Tuning a minibinder against an archaeal lipoate–protein ligase

The target was a lipoate–protein ligase from Archaea, possibly a single domain of it: MLGKSVYKVPDGKLLKISLEFQGEKIISVKITGDFFLYPEEGIEAIEKSLSGKKLDRKLIAGEVSRAVQKNSIELFGISAEGIAEGVLLAGGAAK

The starting design was a 76-residue minibinder: SSVEERLRRRLLRFLEEQLEELRRRYGPVGYRIISIEVERDDDDPDDLIFRIRIRIDIEGERRILVGFFNFDRDDD

The two are predicted to dock like this:
């Protein structure tokens, strides 16, 4: 199944999430939007950490937080919780 | 065109907001744009996705940050 979300956090930052999933299992995630991060490969590390994981808000936020810490990622304008919300919204929008 | 002016204004505002956040976090910083790559959204060709690489000085070291910026040509 394929789903997309456009999630605008209260302070005006934008997340655009593309989700491929089957049942409750994430196959792949693509994350874009209006934000910066360091280092350059950080977004791909986050996207990869979600593959194979359960489509569950707390688990996704935990996986993103873990990837951020493991890879020494700095996020500017987005958060692990924001990404989890965007992924869940993309899953709910799938038809 | 007015679309190009909206893009320039939105992009400059986005970059300045990010620079302000960096200054709050690390003090005075300067930056240099290294590259801007653009593509159309596969599902909405009026949506442009920018990948921006900037070089900045953080804590005495030059670093490369990657930014994403989305712009809707129709402004809807």
């Amino acid at each position: 199944m394929l789903g997309k979300s456009v999630y605008k956090v209260p302070d005006g930052k934008l997340l655009k999430i593309s989700l491929e999933f089957q049942g409750e299992k994430i196959i792949s995630v693509k994350i874009t939007g209006d934000f910066f991060l360091y280092p350059e490969e950080g977004i791909e590390a986050i996207e990869k950490s979600l593959s194979g994981k359960k489509l569950d808000r707390k688990l996704i936020a935990g996986e993103v937080s873990r990837a951020v810490q493991k890879n020494s990622i700095e996020l500017f304008g987005i958060s692990a919780e924001g990404i989890a919300e965007g992924v869940l919204l993309a899953g709910g929008a799938a038809k | 065109s007015s679309v190009e002016e909206r893009l320039r204004r939105r992009l400059l505002r986005f970059l300045e907001e990010q620079l302000e956040e960096l200054r709050r976090r690390y003090g005075p910083v300067g930056y240099r744009i290294i590259s801007i790559e653009v593509e159309r959204d596969d599902d909405d060709p009026d949506d442009l996705i920018f990948r921006i690489r900037i070089r900045i000085d953080i804590e005495g070291e030059r670093r490369i940050l990657v930014g994403f910026f989305n712009f809707d040509r129709d402004d809807d």

The site centred on the target's strand edge from G33 to L37, which paired through backbone hydrogen bonds with the binder's third strand. The binder's first helix covered the target's aromatic F36 and F76, while the target's K4, K16, E40 and E74 offered charged partners around the rim. All structures and effects described here were predicted, and none was measured. Each variant was built on, and compared with, the best design so far, called the incumbent.

The first variant combined R10A, F14Y and L15Y, and relative to the incumbent it was predicted to strongly disfavor complex formation. The binder's F14 had rested against target D34, F35 and F36, but tyrosine kept only D34. Position 15 lost its contact with target F36, while position 10 had no stable partner before or after. Poorer coverage of the aromatic patch was a plausible cause.

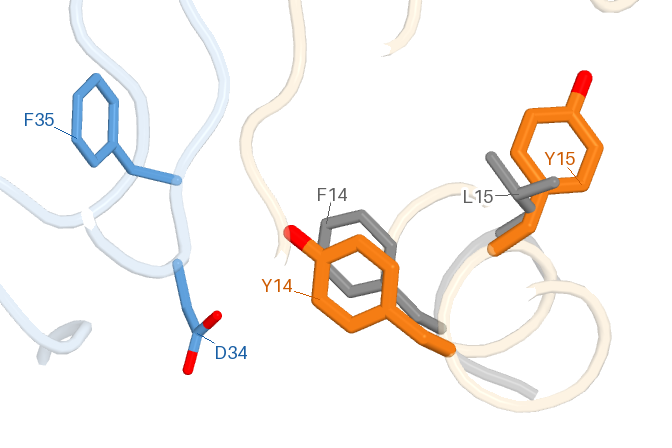
F14Y and L15Y near target D34 and F35, with the old binder laid onto the new pose; in the close-ups, old side chains are gray, new ones orange and target residues blue. In every panel, a dashed line is a polar contact in that particular model; the description keeps to bonds found in a majority of the models.

With E21Q, R63H and F69Y, predicted target engagement was reduced. On the binder, Q21 only grazed target F76, where glutamate had made firm contact. H63 stayed against target Y38, and Y69 kept its backbone bond to target G33 while also reaching D34. Since the binder's L65 also left target F76, looser packing around that ring may have contributed.

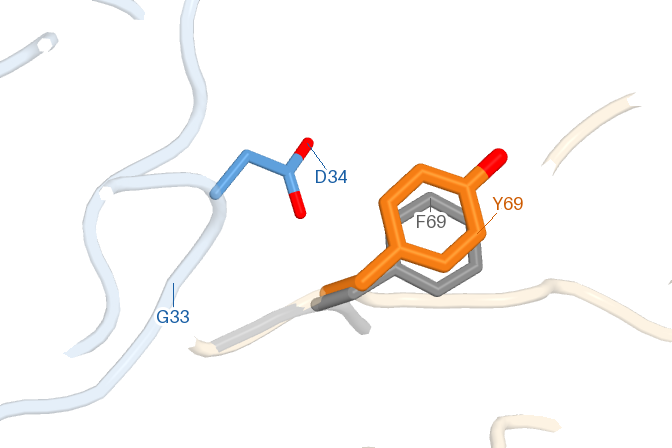
F69Y with target G33 and D34.

In silico, the affinity of the L22K, D47M and G67A variant declined sharply, and no reliable bound arrangement emerged. The binder's L22 had touched target F76, and its D47 had formed a salt bridge with target K16. A charge beside the ring, the removal of that bridge or an added methyl group in the pairing strand could each have been responsible.

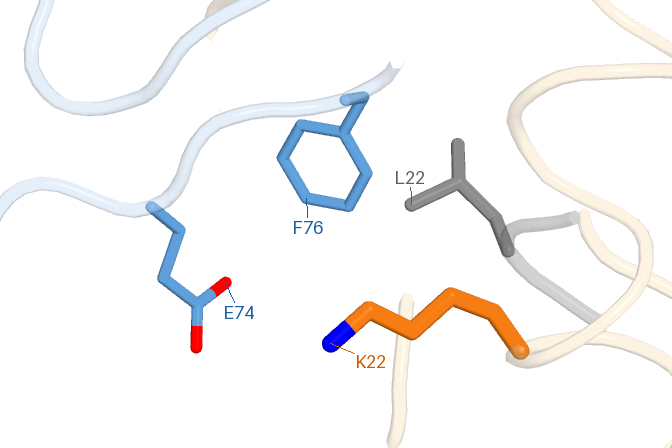
L22K near target E74 and F76, with the variant laid onto the earlier design's pose.

The predicted affinity of the F14Y, I64V and L65I variant sank far below the incumbent's. The binder's Y14 exchanged its packing for a hydrogen bond to the backbone of target F35, and V64 remained against target E40. Isoleucine at 65, which branches closer to the backbone than leucine, kept target Y38 but traded F76 for F36. Both variants carrying Y14 had lost that position's contact with target F36, suggesting that the hydroxyl fitted poorly there.

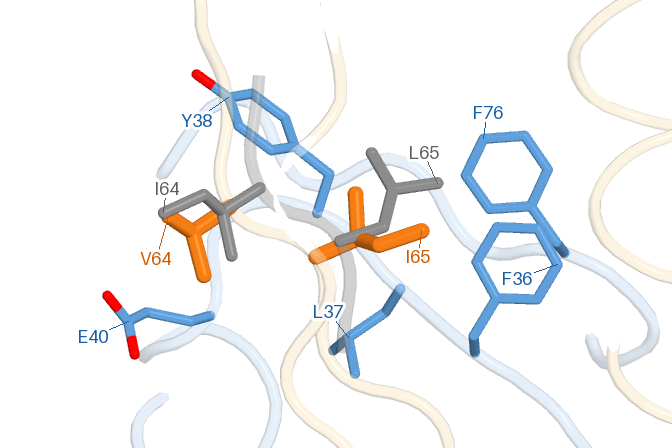
L65I and I64V with target F36, L37, Y38, E40 and F76.

Binding-wise, the F14I variant was predicted to be essentially unchanged. Isoleucine gave up target F35 but held D34 and F36, so a nonpolar side chain without a ring appeared sufficient in this helix position. The incumbent kept its phenylalanine.

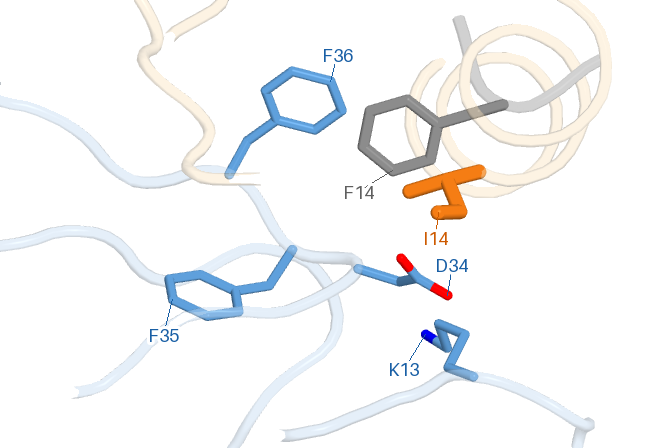
F14I with target K13, D34, F35 and F36.

Relative to the incumbent, Y26R, L65K and F69N together seemed, in the prediction, to strongly disfavor complex formation, leaving no dependable model of the complex. The binder's Y26 had hydrogen-bonded to target E74, its L65 had lain against target Y38 and F76, and its F69 had bonded to target G33 through the backbone. Placing lysine among aromatic rings was a likely liability, though it could not be separated from the other substitutions.

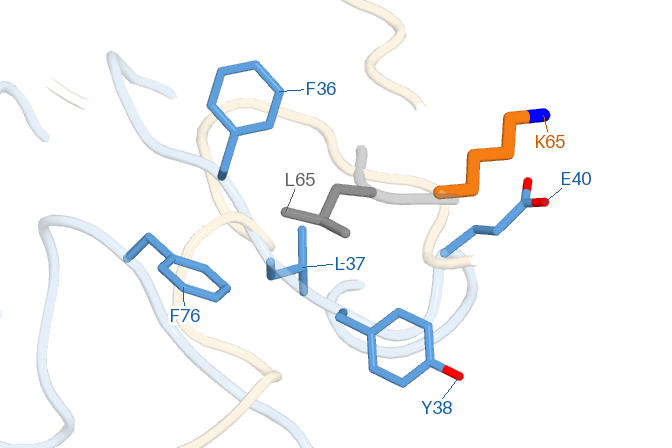
L65K near target F36, L37, Y38, E40 and F76, with the variant laid onto the earlier design's pose.

The computed effect of I54L on target engagement was an improvement, and this variant became the incumbent. Both isomers touched target F36 from the binder's second strand. With leucine, the binder's I52 also met target F36 and its Q18 reached target F76. The gain belonged to this one substitution, perhaps because moving the branch point let neighbouring side chains settle more closely around the rings.

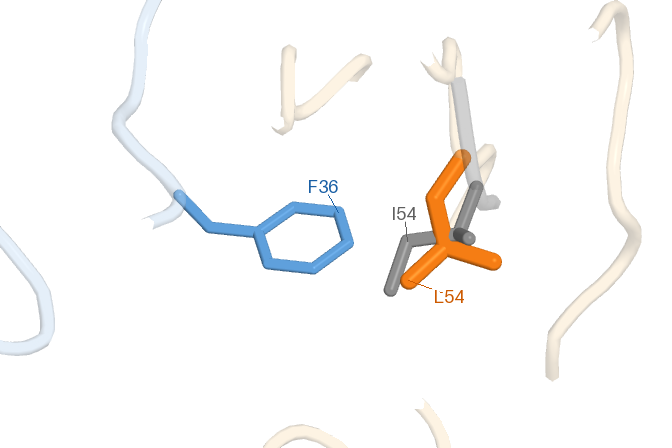
I54L with target F36.

In silico, the affinity of the F14L, Y26F and R63M variant dropped steeply, with no trustworthy placement on the target. The binder's F14 had covered target D34, F35 and F36. Its Y26 and R63 had both engaged target E74, by a hydrogen bond and a salt bridge respectively. Phenylalanine and methionine can supply neither, so leaving that carboxylate without its partners was a reasonable suspect.

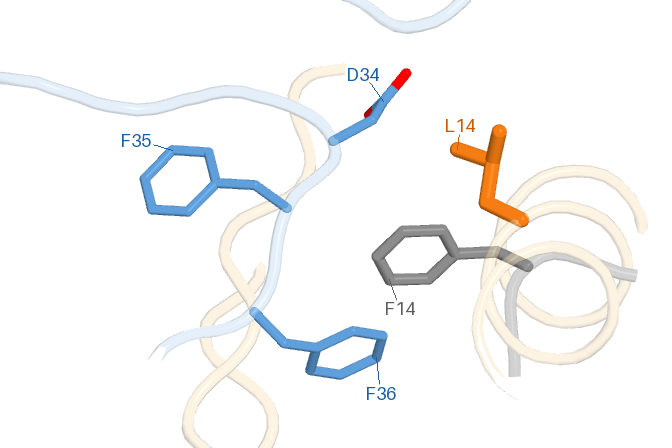
F14L with target D34, F35 and F36.

The modelled affinity of the L22F, F69M and N70T variant rose above the incumbent's, and all three substitutions were carried forward. The binder's F22 spanned target F36 and F76, where leucine had reached only F76, and M69 preserved the backbone bond to target G33. T70 gave up asparagine's hydrogen bonds to target K16, T32 and G33, but added a hydrogen bond to D34 and nestled against L14 and D34. Broader aromatic packing and threonine's preference for strands may both have helped.

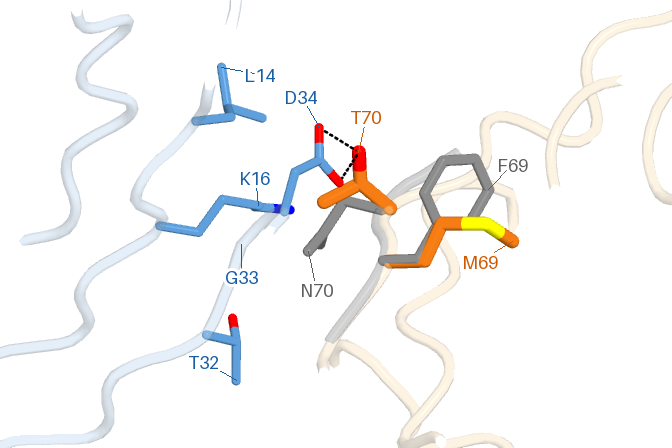
N70T and F69M with target L14, K16, T32, G33 and D34.

Binding-wise, the L15M, D43E and M69E variant was predicted to be severely impaired. The binder's M15 still touched target F36, but its E43 merely contacted target K4, without aspartate's salt bridge. E69 kept the backbone pairing while placing a negative charge near target D34, and the bridge from binder R10 to D34 disappeared. Electrostatic repulsion offered a natural explanation.

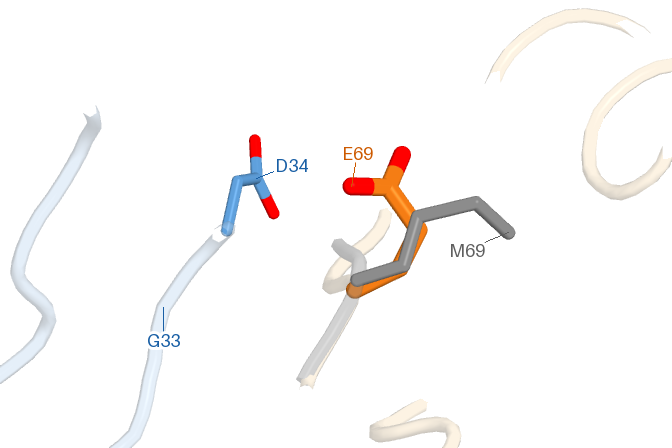
M69E with target G33 and D34.

Relative to the incumbent, Q18N, R51M and L65V were predicted to heavily disfavor complex formation. The binder's N18 stayed on target F36 and gained a hydrogen bond to K13, whereas M51 lost arginine's salt bridge to target E44. Valine at 65 retained target F36 and Y38 but no longer reached L37 or F76. Every replacement of L65 had now appeared in a much poorer variant, although always alongside other substitutions.

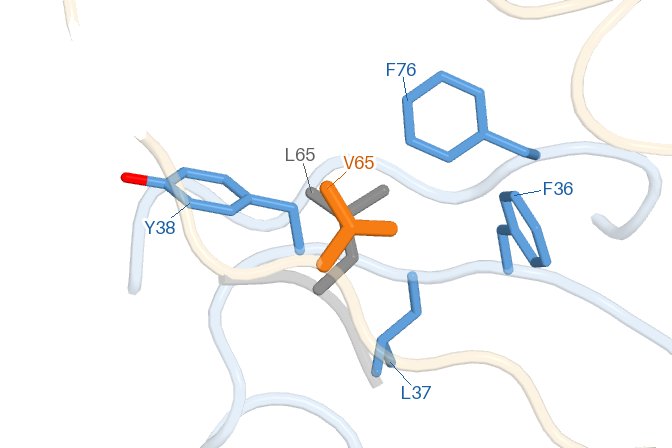
L65V with target F36, L37, Y38 and F76.

With R10H, F14L and V66A, predicted target engagement was comparable to the incumbent's, so none was adopted. The binder's H10 lost the salt bridge to target D34, and A66 lost its packing on target L37 while keeping the backbone bond. Leucine at 14 held target D34 and F36, just as phenylalanine had. Its tolerance here suggested that the earlier collapse involving F14L owed more to Y26F or R63M, though the surrounding sequence had since changed.

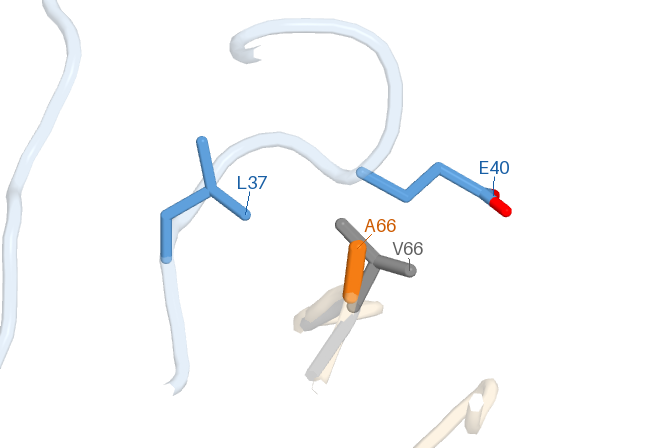
V66A with target L37 and E40.

In silico, the affinity of the Q18Y, I34L and V66L variant improved, making it the new incumbent. The binder's Q18 had touched only target F36. Tyrosine lay against target K13, F35, F36, F76 and G77, and hydrogen-bonded to the backbones of D34 and F76, pairing a broad nonpolar face with polar anchoring. The binder's L66 extended to target I43, while its position 34 remained without a stable target contact. Y18 looked like the main contributor, but it was never tested alone.

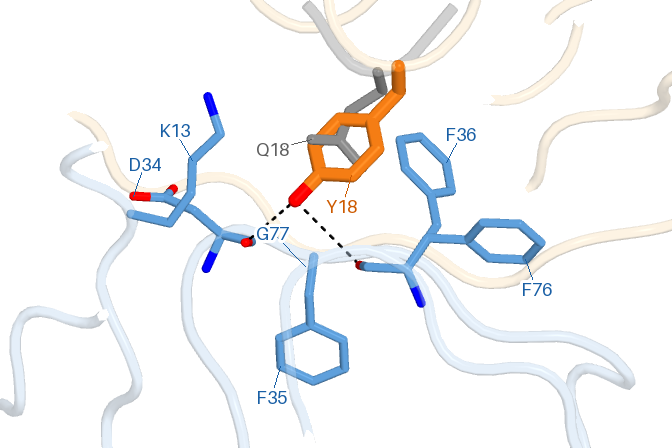
Q18Y with target K13, D34, F35, F36, F76 and G77.

The computed affinity of the F22L, R53Q and F68A variant fell far below the incumbent's. Restoring leucine at binder position 22 lost the contacts with target F36 and F76. Q53 reduced a salt bridge with target E40 to a hydrogen bond, and A68 kept target F35 but no longer covered T32 or G33. The binder's Y18 also lost part of its hold, suggesting that it depended on support from the surrounding interface.

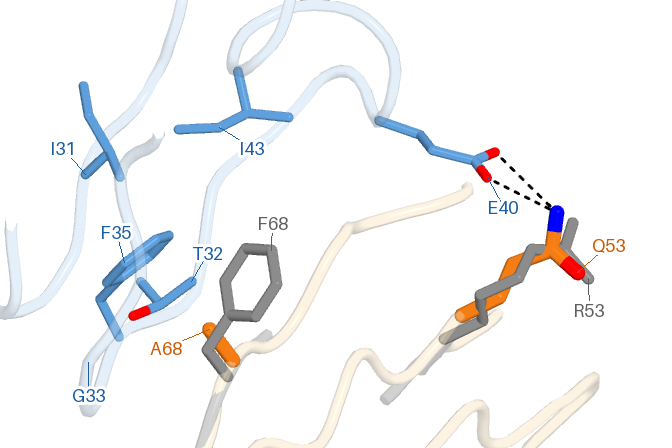
F68A and R53Q with target I31, T32, G33, F35, E40 and I43.

Binding-wise, the I64L variant was predicted to be about the same, and it was not kept. Isoleucine had only brushed target Y38, P39 and E40, whereas leucine settled against E40. A nonpolar contact with a charged rim residue apparently added little.

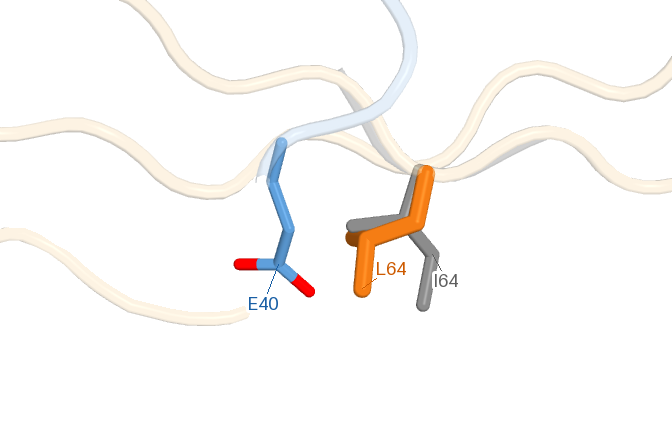
I64L with target E40.

Relative to the incumbent, R63K seemed to leave predicted complex formation unaffected. Lysine reproduced arginine's packing against target Y38 and its salt bridge to E74. A long chain with a positive tip appeared to serve in either form, and arginine stayed.

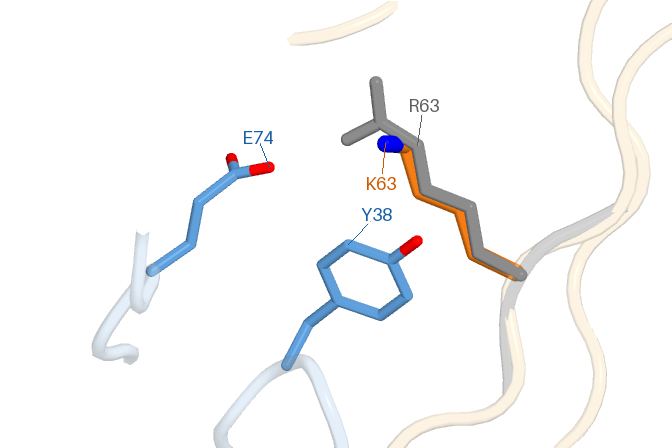
R63K with target Y38 and E74.

The modelled effect of D47R, L66Y and F68M on target engagement was a large reduction. Aspartate at binder position 47 had only skimmed target K16, but arginine brought a like charge against it. Y66 shifted from target L37 and I43 toward P39, while M68 retained target T32 and F35 but lost G33. Both backbone pairings survived, which pointed to repulsion or poorer side-chain fit.

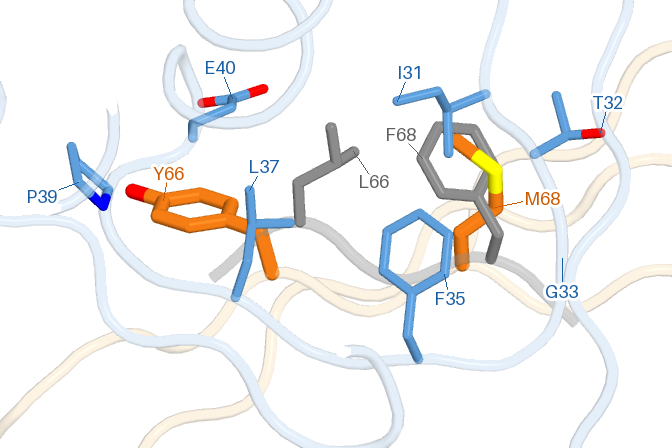
L66Y and F68M with target I31, T32, G33, F35, L37, P39 and E40.

In silico, the affinity of the R10H, D41W and I52K variant declined markedly. The binder lost salt bridges from position 10 to target D34 and from 41 to target K16, and W41 made only glancing contact with target K30 and T32. K52 brought a charged side chain against target F36, which isoleucine had hardly touched. Because R10H had been tolerated earlier, the other two substitutions were the likelier causes.

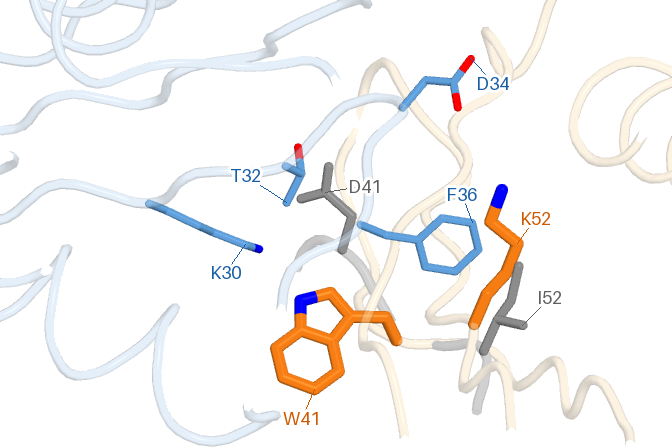
D41W and I52K with target K30, T32, D34 and F36, with the old binder laid onto the new pose.

The predicted affinity of the R51T variant stayed roughly level with the incumbent's. Arginine had made only marginal contact with target I43 by this stage, and threonine had no lasting partner. The position appeared peripheral, and the substitution was not retained.

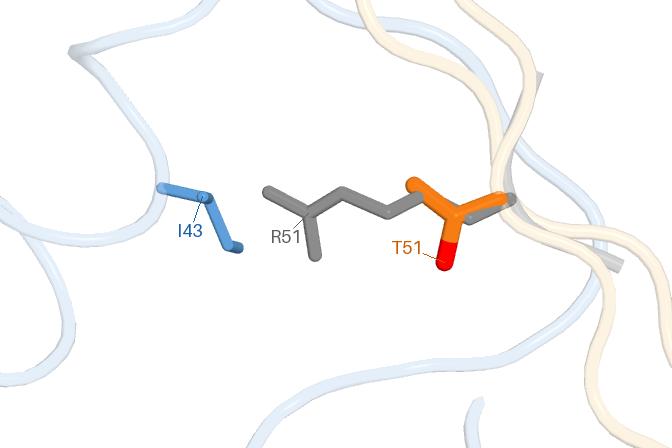
R51T with target I43.

The best design overall was therefore the one that introduced Y18. It carried Q18Y, L22F, I34L, I54L, V66L, F69M and N70T, had a confidently modelled interface and was predicted to bind far better than the start: SSVEERLRRRLLRFLEEYLEEFRRRYGPVGYRILSIEVERDDDDPDDLIFRIRLRIDIEGERRILLGFMTFDRDDD

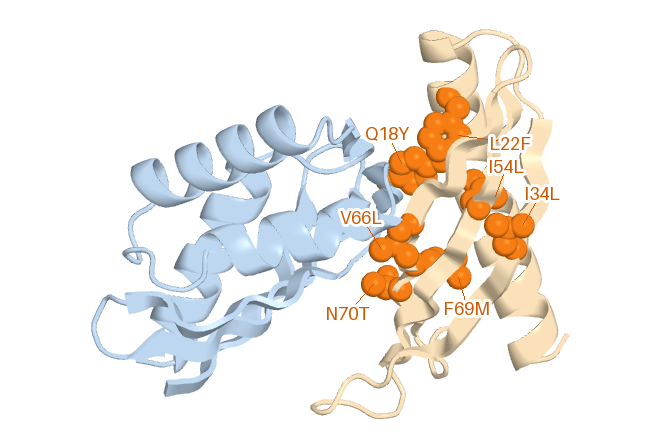
The whole final complex, with the target pale blue, the binder pale orange and the side chains that differ from the start shown as orange spheres.

For this target, the predictions favored a paired strand with close nonpolar packing beside it. Binder positions 66, 68, 69 and 70 supplied backbone bonds to the target's G33–L37 edge, with leucine, phenylalanine, methionine and threonine as the best combination found. Target F36 and F76 were best covered by binder Y18 and F22, supported by leucines at 54 and 65 and a hydroxyl-free hydrophobic residue at 14. At the rim, the favored binder offered Y26 and a positive residue at 63 to target E74, R53 to target E40, and aspartates at 41 and 43 to target K16 and K4. Binder positions 10, 51 and 64 appeared more forgiving.

The features to avoid were inferred mostly from combined substitutions and so remained tentative. The predictions disfavored lysine against the target's aromatic patch, negative charge beside its D34, positive charge beside its K16 and the removal of both partners of its E74. On the binder, they also disfavored tyrosine at 14 or 66 and smaller side chains at 22, 65 or 68.